Biochemist: The target is a DUF7793 domain-containing protein.

Target sequence: MEEKTREIWIDGCRIYFGVNNAIFLTPVGGHNEKTAVAIKEACLGLLNKVERKMDVLVDFNKAEKPSREARKIYKEMTESEKIRKIALYGFYPVARILAFAVTSISKNKNIRFFKTKEEALAWLKE

Starting minibinder sequence: MLEEVLRALVEVADEEGFTERFEREFELALEWVLGQFLGVDDDNNDNEEGVAVVASLREVLREVKRIAEARAQ

Structure prediction before any mutation:
């Protein structure tokens, strides 16, 4: 097992333990249900290796719209009791504004969207 | 709250133009974000908060359109 590389790759998406007690996820391209299930299982697997809740950082700059079924799987993943905060960043302008609005207005206070990685990491340290 | 969203969308419309493409991208992004972060889609309308958010954001889009049309005159 490569000690220097603690990452999982699923259909071009990278999942790994990053800094600040966070799992980093970089979705690339659009996803169907099968890919979303695999990503969910990989993320939950990493969460289960730690005794405490962890944060998640998601880079949305290369994401494309997943299928309806995949979006449902990702919604379920965000509801895990083993996740403390989810910070997302990037997106194109209209989508970023709507993502910010939806995550800020909803009652789900553990998910927030940011323009930059630095802003997202800062919020995770709070 | 929604005032910040309105200002931001107006800024994008000022830079890129309020076009049919802008409206299409708004609707596609809204569908994406609602499904992925609120669980709102064609099959699931029992989320009152999600329905209210959709209505509010669609009202914001209508207001962006009014502002863009007024500025074109």
């Amino acid at each position: 097992m490569e000690e220097k590389t603690r990452e999982i790759w699923i259909d071009g998406c990278r999942i790994y333990f990053g800094v600040n007690n966070a799992i980093f996820l970089t979705p690339v391209g659009g996803h169907n249900e099968k890919t979303a299930v695999a990503i969910k299982e990989a993320c939950l697997g990493l969460l289960n290796k730690v005794e405490r809740k962890m944060d998640v950082l998601v880079d949305f700059n290369k994401a494309e719209k997943p299928s309806r079924e995949a979006r449902k799987i990702y919604k379920e993943m965000t509801e895990s009791e083993k996740i403390r905060k989810i910070a997302l960043y990037g997106f194109y302008p209209v989508a970023r504004i709507l993502a910010f609005a939806v995550t800020s207005i909803s009652k789900n206070k553990n998910i927030r969207f940011f323009k930059t990685k630095e802003e997202a990491l800062a919020w995770l340290k709070e | 709250m929604l005032e910040e969203v309105l200002r931001a969308l107006v800024e994008v419309a000022d830079e890129e133009g309020f076009t049919e493409r802008f409206e299409r991208e708004f609707e596609l992004a809204l569908e994406w974000v609602l499904g992925q972060f609120l669980g709102v889609d064609d099959d699931n309308n029992d989320n009152e908060e999600g329905v209210a958010v959709v209505a509010s954001l669609r009202e914001v889009l209508r207001e962006v359109k009014r502002i863009a049309e007024a500025r074109a005159q």

Structural biologist: All structures and binding effects here are computed rather than measured, so they may be mistaken.

Biochemist: Does binding survive F37H with L38K intact?

Structural biologist: No, it is predicted to weaken greatly. In the starting binder, Phe37 rests against the target's Phe60, Leu88 and Thr103, and Leu38 against its Val102 and Ser106. The mutant cannot be placed reliably on the target. Polar or charged side chains probably suit this largely hydrophobic patch poorly, though neither edit can be blamed alone.

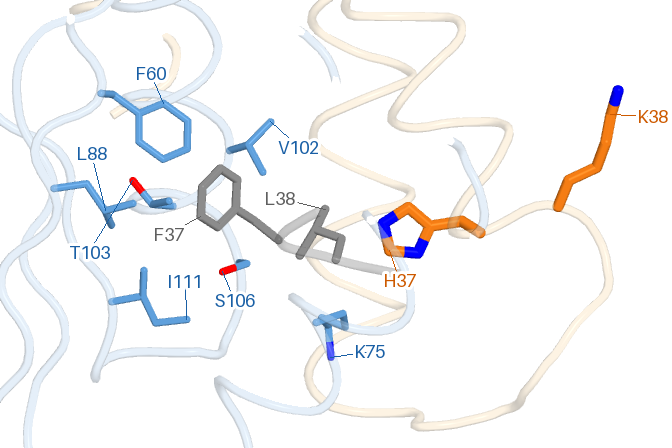
F37H and L38K, overlaid on the earlier pose near target Phe60, Leu88 and Val102, with old side chains gray, new ones orange and target residues blue. Only one of the repeated predictions is pictured each time, with dashes for its possible hydrogen bonds; the discussion ignores those that don't recur across predictions.

Biochemist: After V12L, how well does this binder bind?

Structural biologist: About as well as before, by prediction. Val12, in the binder's first helix, touches target Pro93. The longer leucine also reaches target Val94, without evident benefit, so valine stays.

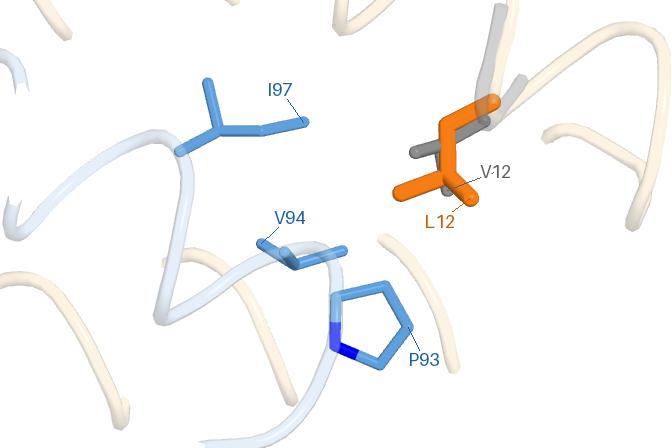
V12L beside target Pro93, Val94 and Ile97.

Biochemist: Does Q36E with L38Y weaken or strengthen the association?

Structural biologist: It sharply weakens the predicted association. Binder Gln36 lies along target Arg71 and Tyr74, and binder Leu38 covers target Val102. Glutamate might seem a good partner for arginine, but no dependable bound arrangement emerges. The new charge, the bulky tyrosine or both could be responsible.

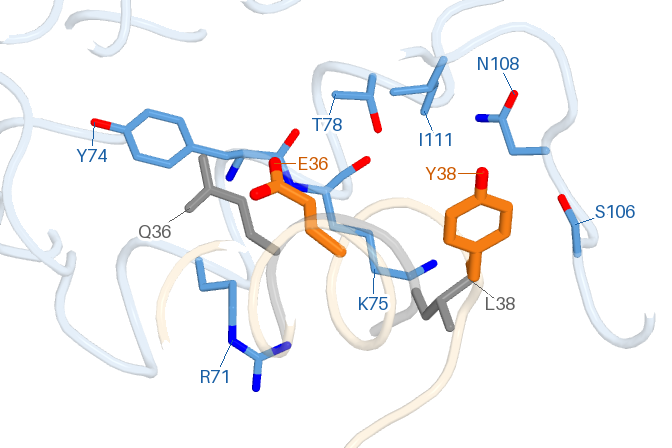
Q36E and L38Y near target Arg71, Tyr74 and Ser106.

Biochemist: Does A29V with D43Y compromise recognition of the target?

Structural biologist: Yes, predicted recognition suffers severely, leaving no trustworthy placement. Ala29, in the binder's second helix, sits against target Ala95, while Asp43 in the binder's loop forms salt bridges with target Arg68 and Lys72. Branched valine may crowd a tight spot, and tyrosine lacks the charge for those bridges. Their effects cannot be separated.

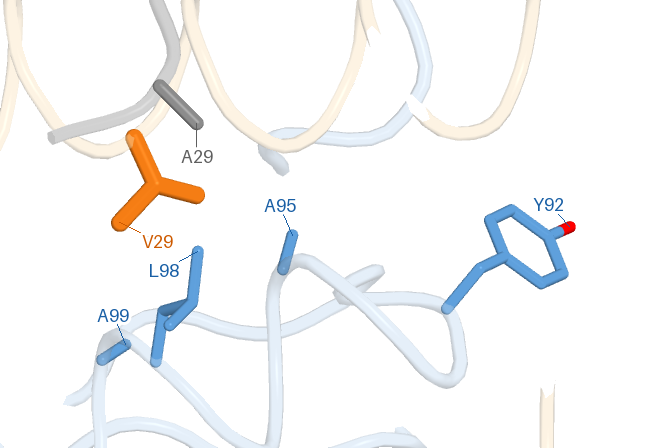
A29V among target Tyr92, Ala95, Leu98 and Ala99.

Biochemist: Judge the mutant with V12L and Q36L: does binding drop?

Structural biologist: Yes, predicted binding drops. Binder Leu12 again reaches target Pro93 and Val94, but Leu36 gives up glutamine's hold on target Arg71 and only grazes Tyr74 and Lys75. Binder Trp32 also trades target Ala63, Lys65 and Phe91 for Tyr74. Since V12L alone changes little, Q36L is the likelier cause in this setting.

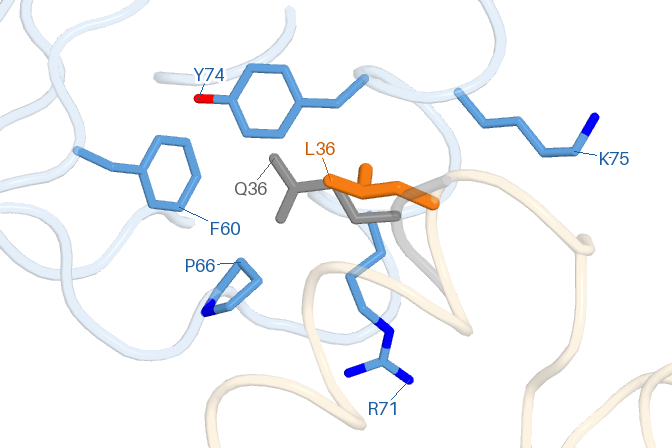
Q36L near target Arg71, Tyr74 and Lys75.

Biochemist: With F26D, does the binder become less sticky toward the target?

Structural biologist: Yes, far less sticky in the prediction. The ring of binder Phe26 covers target Val94 and Leu98, which aspartate hardly reaches. Binder Leu57 loses its contact with that leucine too. A short, charged side chain is probably a poor cover for this hydrophobic helix face.

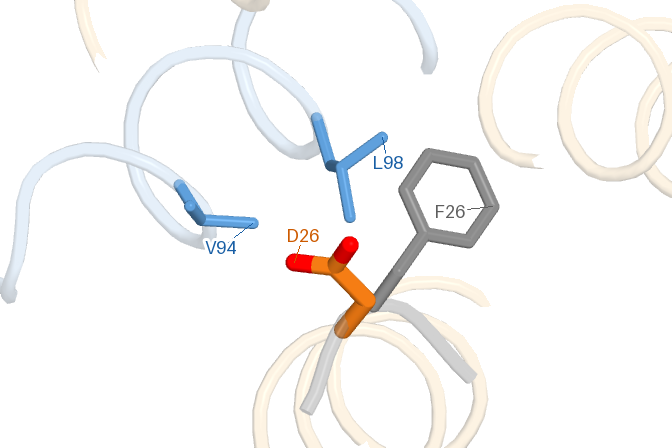
F26D opposite target Val94 and Leu98.

Biochemist: Does binding survive G35A intact?

Structural biologist: No, it is expected to weaken. Binder Gly35 only brushes target Arg71 and Lys75. Alanine presses against Arg71, which loses both its salt bridge to binder Glu31 and its contact with binder Gln36. Even a methyl group may be enough to displace that arginine. The starting sequence remains the best design so far.

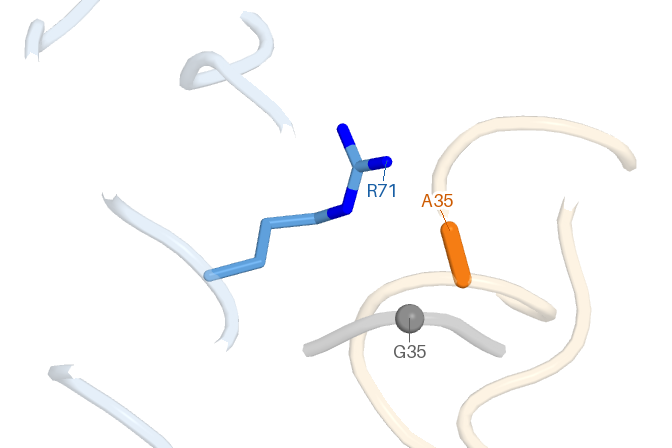
G35A next to target Arg71.

Biochemist: After D42E and V53L, how well does it bind?

Structural biologist: Probably better than before, the predictions say. In the binder's third helix, Val53 touches target Ile105, whereas leucine spans both Val102 and Ile105. In the binder's loop, Asp42 skims target Arg68, and Glu42 finds no lasting partner. Binder Phe37 also exchanges target Phe60 for Ile111. Broader hydrophobic coverage is a plausible explanation, though neither edit is isolated. Both carry forward into the best design so far.

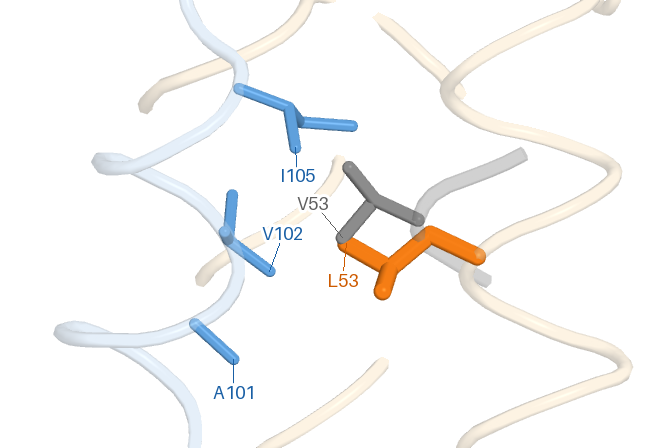
V53L beside target Ala101, Val102 and Ile105.

Biochemist: Does E31F with F37M weaken or strengthen the association?

Structural biologist: It greatly weakens the modelled association. Binder Phe31 still lies against target Lys65 and Arg71, but cannot make glutamate's salt bridges to them. Binder Met37 keeps target Phe113 while leaving Leu88, Thr103 and Ile111 for Val102 and Ser106, with a backbone hydrogen bond to that serine. Losing the charge pairing and losing the rigid aromatic ring could each be costly.

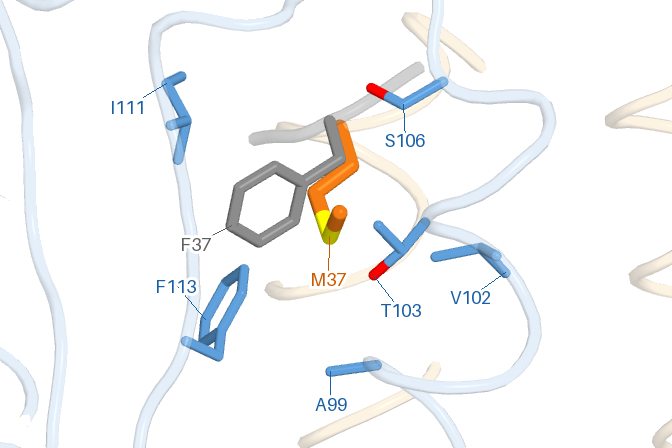
F37M near target Val102, Ser106 and Phe113, with the old binder overlaid on the new pose.

Biochemist: Does L28D compromise recognition?

Structural biologist: No, predicted recognition improves. Leu28, in the binder's second helix, makes only glancing contact with target Lys65, while aspartate forms a salt bridge with it. Binder Glu25 also gains a backbone hydrogen bond to target Tyr92. A complementary charge seems more useful here than an underused hydrophobic group. L28D joins the best design so far.

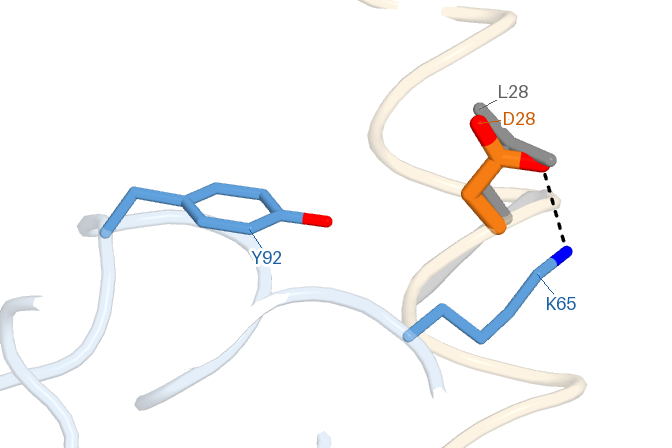
L28D with target Lys65 and Tyr92.

Biochemist: Judge E25W with E31Q: does binding drop?

Structural biologist: Yes, computed binding drops. Binder Trp25 keeps the backbone hydrogen bond to target Tyr92 and adds contact with Val94. Binder Gln31, however, offers only a hydrogen bond to target Lys65 in place of salt bridges to Lys65 and Arg71. As with E31F, this suggests the negative charge matters, although both mutants include another edit.

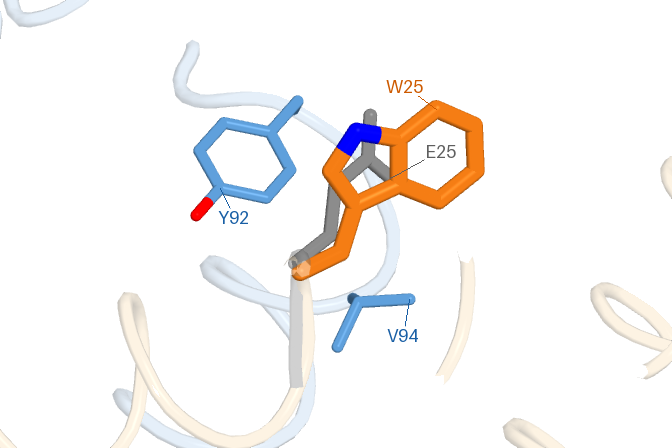
E25W beside target Tyr92 and Val94.

Biochemist: With V12L and V33L, does the binder become less sticky?

Structural biologist: No, it is predicted to be about equally sticky. Binder Leu12 extends from target Pro93 to Val94 and Ile97. Binder Leu33 keeps valine's contacts with target Phe91, Leu98, Ala99 and Val102, and adds Phe113. Losses elsewhere, including binder Leu9 against target Val94, may offset the gains. The pair is not kept.

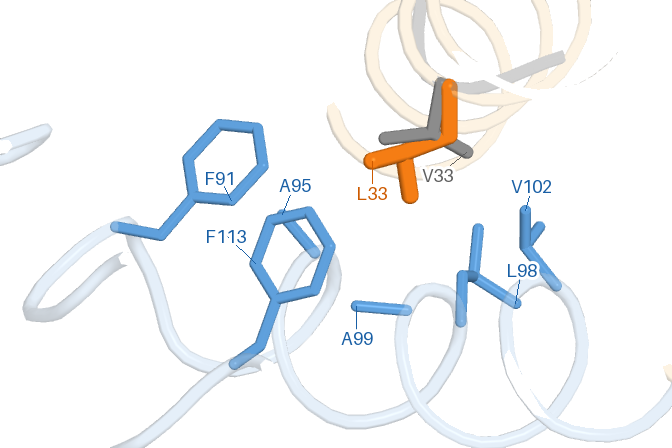
V33L among target Phe91, Leu98, Val102 and Phe113.

Biochemist: Does binding survive L34G with D41H intact?

Structural biologist: Yes, essentially intact in the prediction. Glycine gives up the contact between binder Leu34 and target Val102. In the binder's loop, His41 touches target Arg68, as aspartate does, and also Lys72. Leu34 may be dispensable, unless histidine compensates for its loss. The best design so far is unchanged.

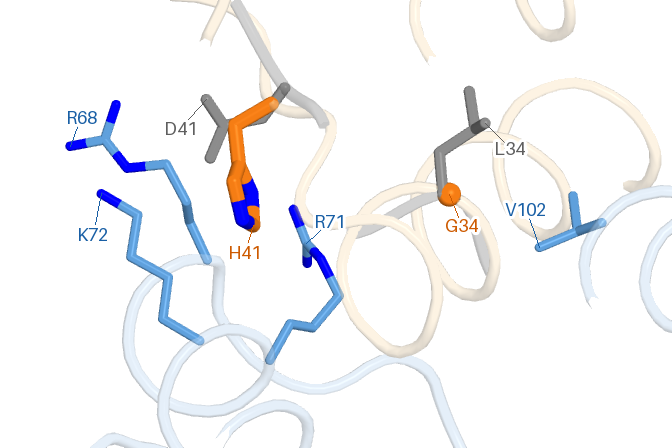
D41H and L34G with target Arg68, Lys72 and Val102.

Biochemist: After V33L and Q36L, how well does it bind?

Structural biologist: Its expected binding is about the same. Binder Leu33 again reaches target Phe113, while binder Leu36 retains target Tyr74 but loses Arg71. Given the earlier Q36L mutant, a gain and a loss may be cancelling, although the surrounding sequence now differs. This pair is also set aside.

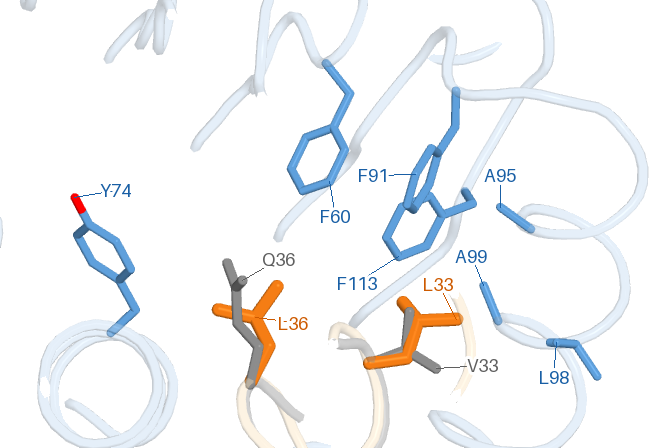
V33L and Q36L near target Tyr74, Phe91 and Phe113.

Biochemist: Does E16A with Q36Y weaken or strengthen the association?

Structural biologist: It is predicted to weaken it a great deal. Binder Glu16 scarcely meets target Pro93, and alanine has no stable contact. Binder Tyr36 keeps target Tyr74 but swaps Arg71 for Phe60. The ring may disturb the arginine's surroundings, yet the contacts do not explain so large a loss.

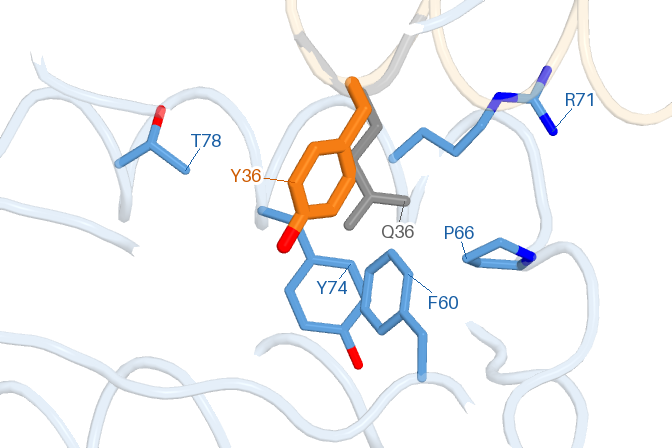
Q36Y near target Phe60, Arg71 and Tyr74.

Biochemist: Does V33L with L34A compromise recognition?

Structural biologist: No, modelled recognition improves, and both edits are kept. Binder Leu33 adds target Phe113 to its hydrophobic neighbors, while binder Ala34 lets go of target Val102. The other V33L mutants show no net gain, so the combination appears to matter. A small, helix-friendly neighbor may help the leucine settle, but the contacts alone do not establish that.

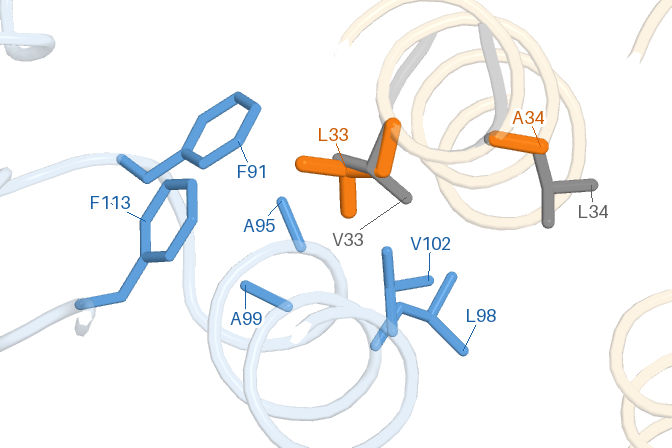
V33L and L34A near target Phe91, Val102 and Phe113.

Biochemist: Which design is best overall?

Structural biologist: The one carrying L28D, V33L, L34A, D42E and V53L. It is predicted to bind far better than the starting design, with a confidently modelled interface.

Its sequence: MLEEVLRALVEVADEEGFTERFEREFEDALEWLAGQFLGVDEDNNDNEEGVALVASLREVLREVKRIAEARAQ

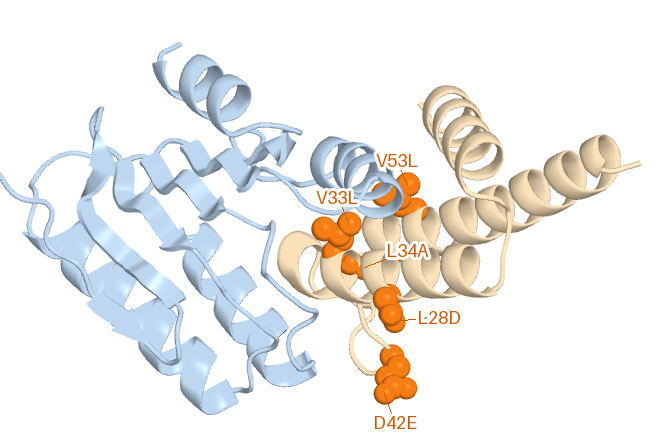
The whole final complex, with the target pale blue, the binder pale orange and side chains that differ from the start as orange spheres.

Biochemist: What does this target want from a binder?

Structural biologist: The predictions favor a hydrophobic center built on the binder's second helix. That means aromatic Phe26 over target Val94 and Leu98, Trp32 against target Phe60, Pro66 and Phe91, and Phe37 against target Ile111 and Phe113. Binder Leu33, paired with a small Ala34, also reaches that Phe113. Binder Leu38 and Leu53 cover target Val102 and Ile105, while aliphatic residues of the first helix meet target Pro93, Val94 and Ile97.

At the positively charged edge, they favor acidic partners: binder Asp28 for target Lys65, Glu31 for target Lys65 and Arg71, and probably Asp43 for target Arg68. Glycine at binder position 35 and glutamine at 36 are the safest choices near target Arg71.

They argue against aspartate at binder position 26 and even alanine at 35. With less certainty, because those edits come in pairs, they also disfavor neutralizing Glu31, enlarging Ala29, or replacing Phe37 or Leu38. Extra contact alone, as with leucine at position 12, does not ensure better predicted binding.